The target was PqqD, a small bacterial protein involved in making the coenzyme PQQ, and the binder was a nanobody.

Target sequence: MNLELNTRIVRIADLMTTSVDKEIIIMNLAKNNYVALDDIGRRIWAILENPCRIDELCQQLSQEYKTDLAQVTADVLPFLNELQAEGLVCTADEV

Starting nanobody: QVQLQESGGGLVQAGGSLRLSCAASGSISSFDAAGWYRQAPGKQREFVAISRGYSSVYAGSVKGRFTISRDNAKNTVYLQMNSLEPEDTAVYYCNVQRDDEEYWGQGTQVTVSA

In silico complex, binder last:
Amino acid sequence: MNLELNTRIVRIADLMTTSVDKEIIIMNLAKNNYVALDDIGRRIWAILENPCRIDELCQQLSQEYKTDLAQVTADVLPFLNELQAEGLVCTADEV
Amino acid sequence: QVQLQESGGGLVQAGGSLRLSCAASGSISSFDAAGWYRQAPGKQREFVAISRGYSSVYAGSVKGRFTISRDNAKNTVYLQMNSLEPEDTAVYYCNVQRDDEEYWGQGTQVTVSA
């Protein structure tokens, strides 16, 4: 699945999560997998509590981490695609 | 070309630990993902764990027992396997992905005795 910068995305409700040290562990019962997010992944997960356009998400992260927008976008898109493939996020039309 | 060499396999009793290593011939930081799969005799190859940018994904069967990590300075991917069970017996394969290309190691045997 290829997400686009103008896509509005949100995290799936009702997922089982727990915190271990600085990571968040998210259970994917449908696939019988679990996902561990690091500091940046955890921040993105928190922002996606509410629907957010991907370009706006990247702009916010670029400002928060003082990192070039092009680099943030190149890193965030594959991460969001992985979360979607694991069923952890969806487009706003699916909410 | 990317070449992968696994090591660290062997025979261990149930409850024991092993750490698998996968050394890459290129910079591991340039890979989109790096992970481990396994194949037990008579079974299909199955997913174990994969490390990508901000996250790692694990099969539920290894929940809490296995940890994937990278050491970019050594161009190496690790799989720490704790609380091993006989059902973990398999050949473990390293896998890395870059762009549209996927690379596999030769495999390392892990045998867990009761």
């Amino acid at each position: 699945m290829n997400l686009e910068l103008n896509t509005r995305i949100v995290r799936i409700a009702d997922l089982m999560t727990t915190s271990v040290d600085k990571e968040i562990i998210i259970m994917n019962l449908a696939k019988n997998n679990y996902v561990a997010l690091d500091d940046i992944g955890r921040r993105i997960w928190a922002i996606l509590e509410n629907p957010c356009r991907i370009d706006e998400l990247c702009q916010q992260l670029s400002q928060e981490y003082k990192t070039d927008l092009a680099q943030v976008t190149a890193d965030v898109l594959p991460f969001l695609n992985e979360l979607q493939a694991e069923g952890l996020v969806c487009t706003a039309d699916e909410v | 070309q990317v070449q992968l060499q696994e090591s660290g396999g062997g025979l261990v009793q149930a409850g024991g630990s092993l750490r698998l290593s996968c050394a890459a011939s290129g910079s591991i930081s340039s890979f989109d993902a790096a992970g481990w799969y396994r194949q037990a005799p008579g079974k299909q190859r199955e997913f174990v764990a994969i490390s990508r940018g901000y996250s790692s994904v694990y099969a539920g069967s290894v929940k809490g027992r296995f940890t994937i990590s990278r050491d970019n300075a050594k161009n190496t991917v690790y799989l720490q396997m704790n609380s091993l069970e006989p059902e973990d017996t398999a050949v473990y394969y390293c896998n890395v992905q870059r762009d549209d290309e996927e690379y596999w190691g030769q495999g390392t045997q892990v045998t867990v005795s009761a």

The site on PqqD combined strand residues, including Asn32 to Leu37, with the loop residue Asp38 and helical residues such as Ile40, Asp75, Phe79 and Glu82. Residues are numbered sequentially along each chain, not by an antibody scheme. All structures and binding effects described here came from computation, not from experiment.

Each candidate was made from the best design so far, called the parent, and compared with it. The first parent was the starting nanobody, which had no reliable modelled position on the target.

## Candidate 1: Tyr54Arg

Tyr54Arg, in the binder's CDR2 loop, reduced predicted binding. The mutation exchanged an aromatic ring for a flexible, positively charged side chain. Neither design could be placed on the target with confidence, so no contacts explained the difference.

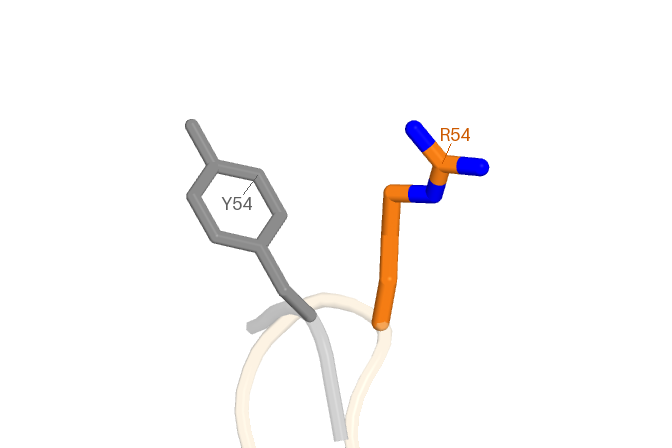
Tyr54Arg with the old binder laid onto the new pose, the old side chain in gray and the new in orange; target residues, blue in these close-ups, were too distant to draw. Throughout, dashed lines are the polar contacts of just the one model drawn; the description keeps to bonds found in a majority of the models.

## Candidate 2: Gly53Lys

With Gly53Lys, predicted binding was greatly improved, and the nanobody took up a well-defined position. Glycine had offered no side chain, whereas lysine lay against the target's Asp75 and formed a salt bridge with it. That charge pair probably helped anchor CDR2, although replacing a flexible glycine may also have steadied the loop. This candidate became the parent.

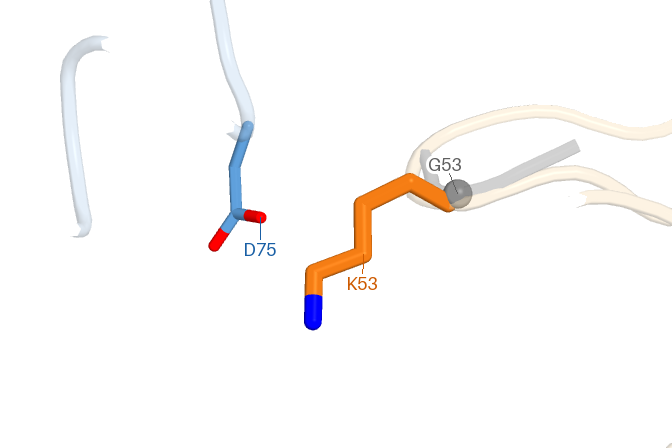
Gly53Lys beside the target's Asp75.

## Candidate 3: Tyr54Ile

The modelled interface deteriorated with Tyr54Ile. The parent's tyrosine had rested against the target's Ile40, Ile44, Asp75, Val76 and Phe79, a mostly hydrophobic pocket, while its backbone hydrogen-bonded to that of Asp38. Isoleucine lost Ile44 and the hydrogen bond, though the binder's Ser55 gained contact with Phe79. A shorter, branched side chain apparently filled the pocket less well than a ring.

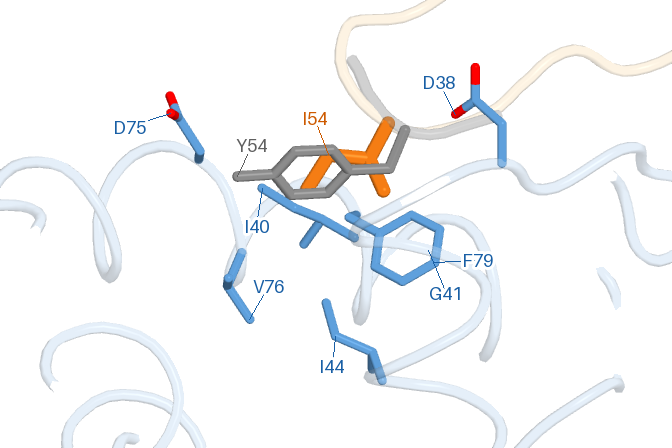
Tyr54Ile among the target's Asp38, Ile40, Ile44, Asp75, Val76 and Phe79.

## Candidate 4: Tyr54Gly and Ser56Gly

Together, Tyr54Gly and Ser56Gly were predicted to be severely damaging, and the binder could no longer be placed reliably. The first removed the ring from the pocket. The second altered a residue whose backbone had bonded to the target's Ala36. An empty pocket and a floppier loop were both plausible causes, and this pair could not separate them.

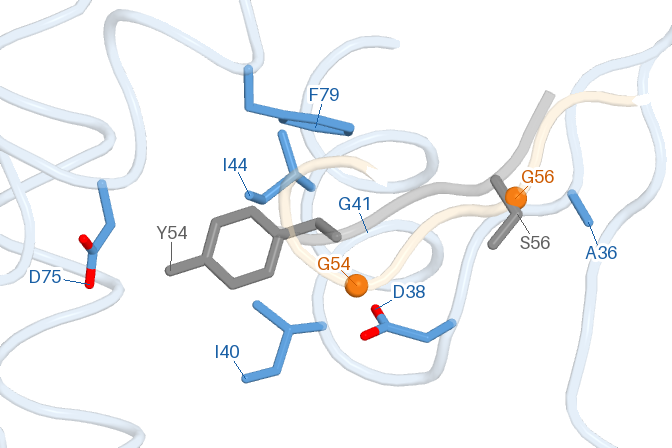
Tyr54Gly and Ser56Gly laid onto the parent's pose, near the target's Ala36, Asp38, Ile40 and Phe79.

## Candidate 5: Tyr54Ser

The Tyr54Ser candidate was predicted to bind far more weakly, with no dependable docking arrangement. Serine kept a hydroxyl group but had none of the ring surface that had met the target's Ile40, Ile44, Val76 and Phe79. Because this was a single mutation, it showed that losing the large side chain at 54 was enough to upset the model.

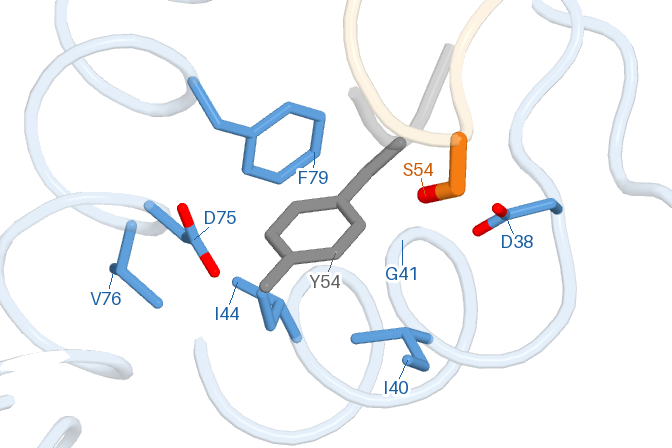
Tyr54Ser laid onto the parent's pose, with the target's Ile40, Ile44, Val76 and Phe79.

## Candidate 6: Arg52Met and Ser55Asp

Combining Arg52Met with Ser55Asp was computed to be strongly unfavorable and left the binding geometry uncertain. Both original residues had engaged the target's Glu82, arginine through a salt bridge and serine through a hydrogen bond. Methionine removed the positive charge, while aspartate would have put a negative one near the glutamate. Either could have been responsible.

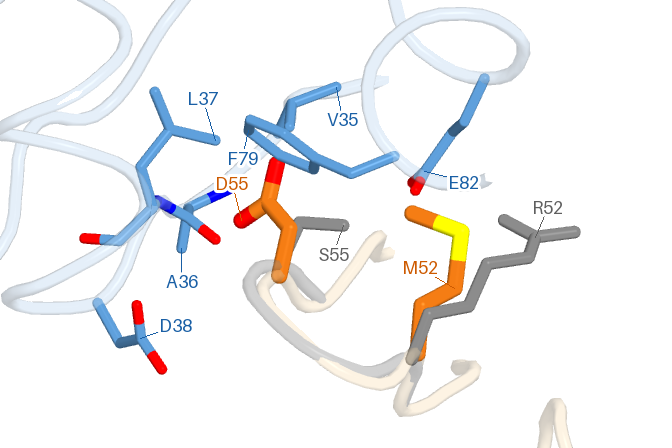
Arg52Met and Ser55Asp laid onto the parent's pose, near the target's Val35, Phe79 and Glu82.

## Candidate 7: Tyr54Gly and Tyr58Ser

Predicted binding was sharply reduced by Tyr54Gly with Tyr58Ser, and no trustworthy complex emerged. The binder's Tyr58 had met the target's Tyr34 through both packing and a backbone hydrogen bond. Emptying the pocket at 54 could probably account for the result by itself, so little was learned about position 58.

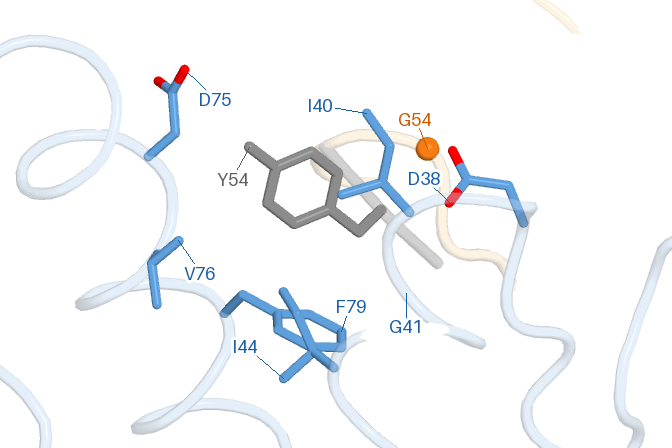
Tyr54Gly laid onto the parent's pose, with the target's Ile40, Ile44, Val76 and Phe79.

## Candidate 8: Arg52His and Val57Ile

The modelled interface deteriorated badly with Arg52His and Val57Ile, leaving the binder's position unresolved. Histidine is shorter than arginine and mostly neutral, a poor substitute in the salt bridge to the target's Glu82. Val57, which had touched the target's Asn33 and Val35, grew by only one methylene group. The change at 52 was the likelier cause, though it was not isolated.

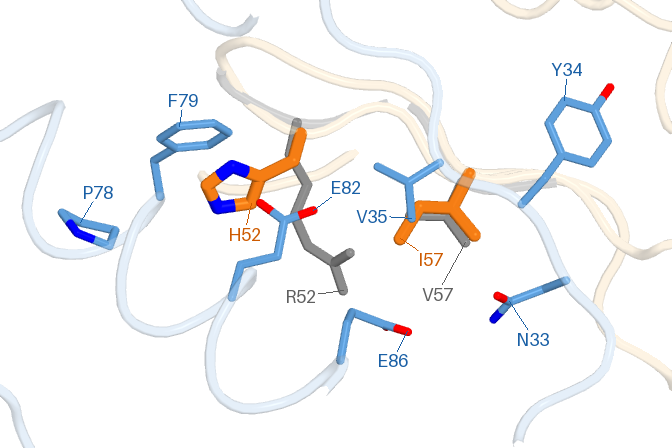
Val57Ile and Arg52His laid onto the parent's pose, near the target's Asn33, Val35, Glu82 and Glu86.

## Candidate 9: Tyr54Lys

Tyr54Lys was predicted to be highly damaging, and the model did not settle on a binding mode. Although the target's Asp75 bordered the pocket, the tyrosine's other packing partners were hydrophobic. Lysine would have brought a charge among them without the broad face of a ring, probably a poor exchange.

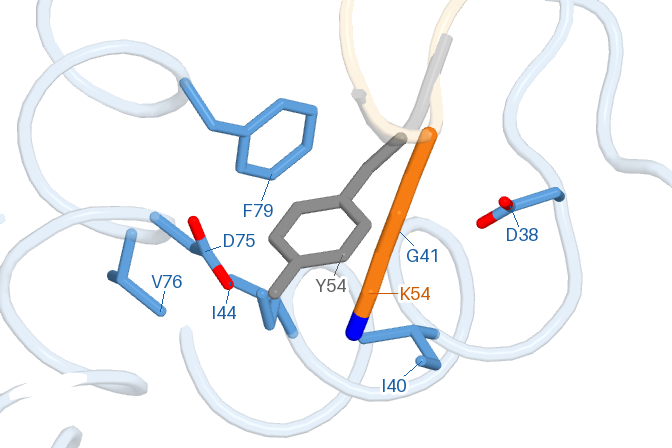
Tyr54Lys laid onto the parent's pose, with the target's Ile40, Ile44, Asp75, Val76 and Phe79.

## Candidate 10: Tyr54Phe and Val57Ile

Tyr54Phe with Val57Ile was predicted to be advantageous. Phenylalanine kept all the tyrosine's contacts, including the backbone bond to the target's Asp38, so the hydroxyl appeared dispensable. Isoleucine retained the target's Asn33 and Val35 and also reached Glu82 and Glu86, while the binder's Ser55 gained Phe79. The benefit could have come from a less polar ring, wider packing at 57, or both. The two mutations were carried forward in the new parent.

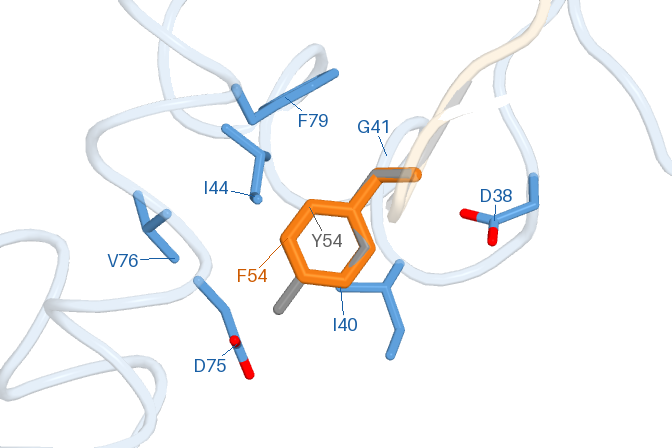
Tyr54Phe among the target's Asp38, Ile40, Ile44, Asp75, Val76 and Phe79.

## Candidate 11: Ser56Ala

Ser56Ala left predicted binding essentially unchanged. Alanine made the same backbone hydrogen bond to the target's Ala36 as serine had. Such bonds use main-chain atoms, which likely explained why the hydroxyl was not missed. The parent kept Ser56.

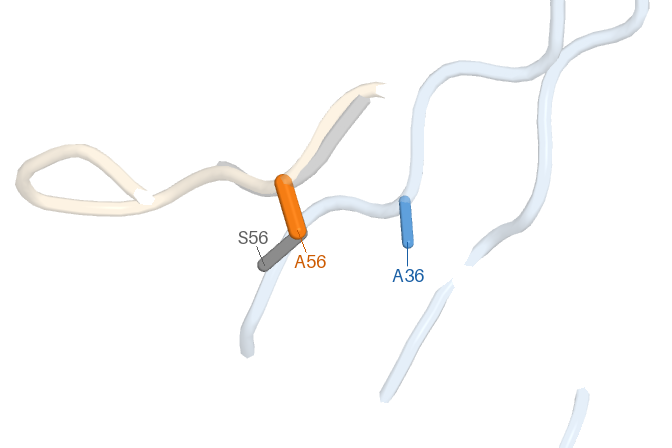
Ser56Ala beside the target's Ala36.

## Candidate 12: Ser55Asn

Ser55Asn was computed to be markedly unfavorable. Serine had touched the target's Phe79 and hydrogen-bonded to Glu82. Asparagine kept Phe79 and added Val35 but lost the bond. Its polar amide may have been left between hydrophobic residues without a partner, a reminder that an added contact need not help.

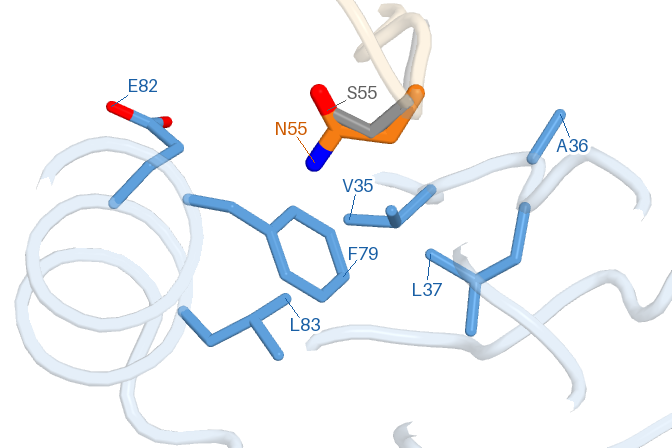
Ser55Asn near the target's Val35, Phe79 and Glu82.

## Candidate 13: Ser55Met

The Ser55Met candidate was predicted to bind more tightly. Methionine also gave up serine's hydrogen bond, but it nestled against the target's Val35, Phe79 and Glu82. Losing that bond was therefore unlikely to be the whole explanation for asparagine's result. A flexible, nonpolar side chain seemed to suit this surface better than an amide. This candidate became the parent.

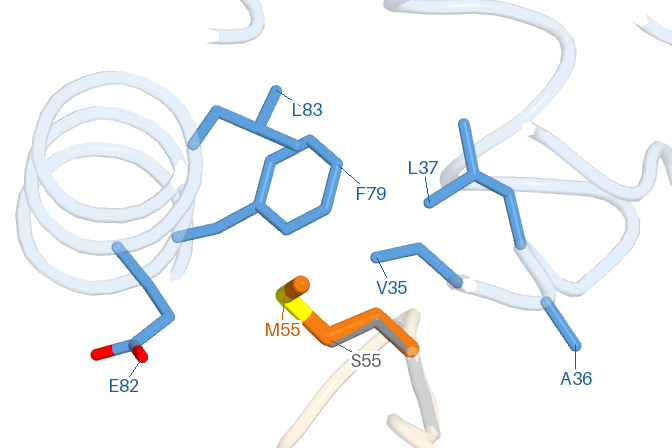
Ser55Met near the target's Val35, Phe79 and Glu82.

## Candidate 14: Ser56Asn

Ser56Asn was predicted to be tolerated, with no clear gain. The backbone bond to the target's Ala36 persisted, and the binder's Met55 picked up a contact with Leu37. As with alanine, the side chain at 56 seemed to matter little, and the parent was retained.

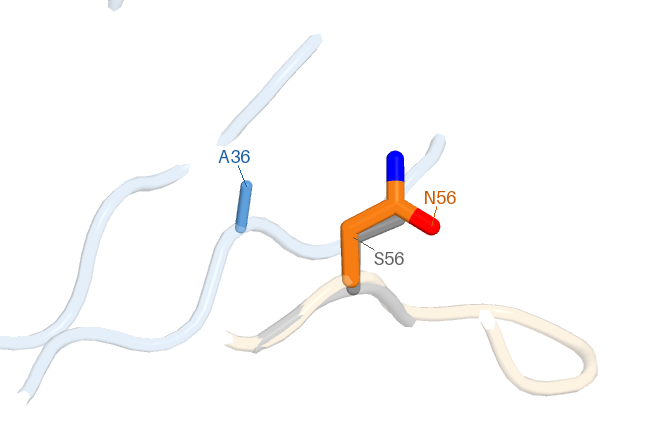
Ser56Asn beside the target's Ala36.

## Candidate 15: Ile57Val and Tyr58Arg

With Ile57Val and Tyr58Arg, predicted binding stayed about level. Valine lost the target's Glu86, and arginine kept the backbone bond to Tyr34 but not the packing against it. Elsewhere, the binder's Met55 lost Val35, Lys63 lost Met27, and Gly64 lost its hydrogen bond to Tyr34. The contacts did not explain why these losses cost so little, though they may have been peripheral. Neither mutation was kept.

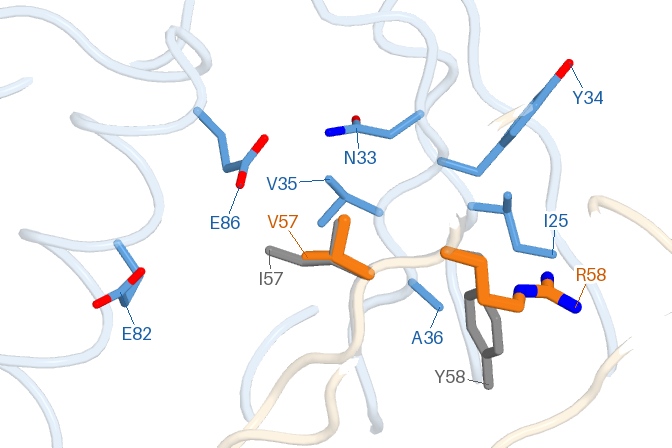
Ile57Val and Tyr58Arg near the target's Asn33, Tyr34, Val35 and Glu86.

## Candidate 16: Arg52Pro

Arg52Pro greatly reduced predicted binding. Arginine had lain along the target's Glu82 and paired with its charge, whereas proline only grazed it. The missing salt bridge was a likely cause, and proline's rigid backbone may also have strained the loop.

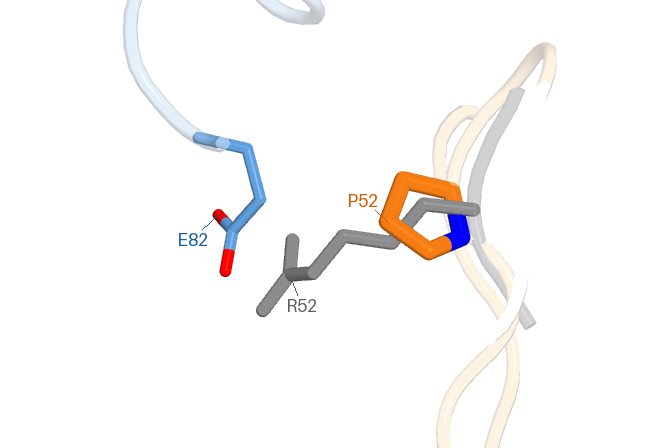
Arg52Pro beside the target's Glu82.

## Candidate 17: Arg52Phe

Arg52Phe was predicted to be very damaging, and the binder's placement became unreliable. Phenylalanine offered bulk but no charge to pair with the target's Glu82. Every replacement tried at 52 lacked arginine's full positive charge and fared much worse, which pointed to the importance of the salt bridge.

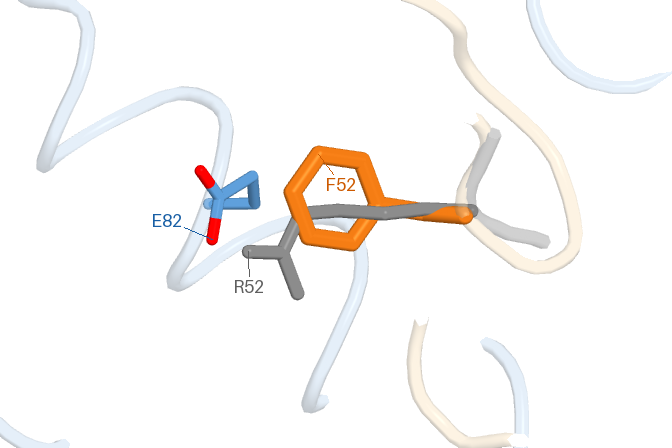
Arg52Phe laid onto the parent's pose, beside the target's Glu82.

## The final design

The best design overall was candidate 13, carrying Gly53Lys, Tyr54Phe, Ser55Met and Val57Ile. Its predicted binding was far better than that of the starting nanobody, and its interface was modelled with confidence.

Final nanobody: QVQLQESGGGLVQAGGSLRLSCAASGSISSFDAAGWYRQAPGKQREFVAISRKFMSIYAGSVKGRFTISRDNAKNTVYLQMNSLEPEDTAVYYCNVQRDDEEYWGQGTQVTVSA

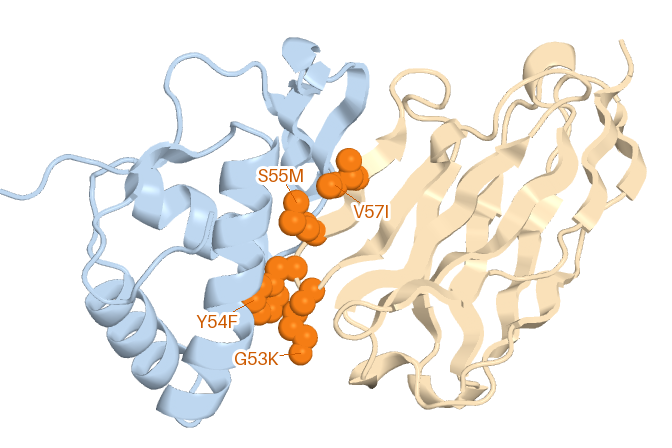
The final complex, with the target in pale blue, the binder in pale orange and the side chains that differ from the start as orange spheres.

## What the predictions favored

CDR2 carried most of the interface. The predictions favored positive charges at binder positions 52 and 53, with arginine facing the target's Glu82 and lysine facing Asp75. Position 54 called for an aromatic ring in the pocket formed by the target's Ile40, Ile44, Val76 and Phe79, and position 55 did best with nonpolar methionine against Val35 and Phe79.

Backbone hydrogen bonds joined binder residues 54, 56, 58 and 60 to the target's Asp38, Ala36, Tyr34 and Asn32, an alternating pattern typical of paired strands. Side-chain demands were looser from 56 to 58. Serine, alanine and asparagine all served at 56, while valine or isoleucine suited 57 and arginine was tolerated at 58 alongside Val57. The binder's framework residues Lys63 and Gly64 added contacts that appeared less essential.

The predictions argued against removing the charge at 52, putting small, branched or charged residues at 54, and introducing asparagine at 55. Aspartate at 55 was also suspect, although it was never tried alone.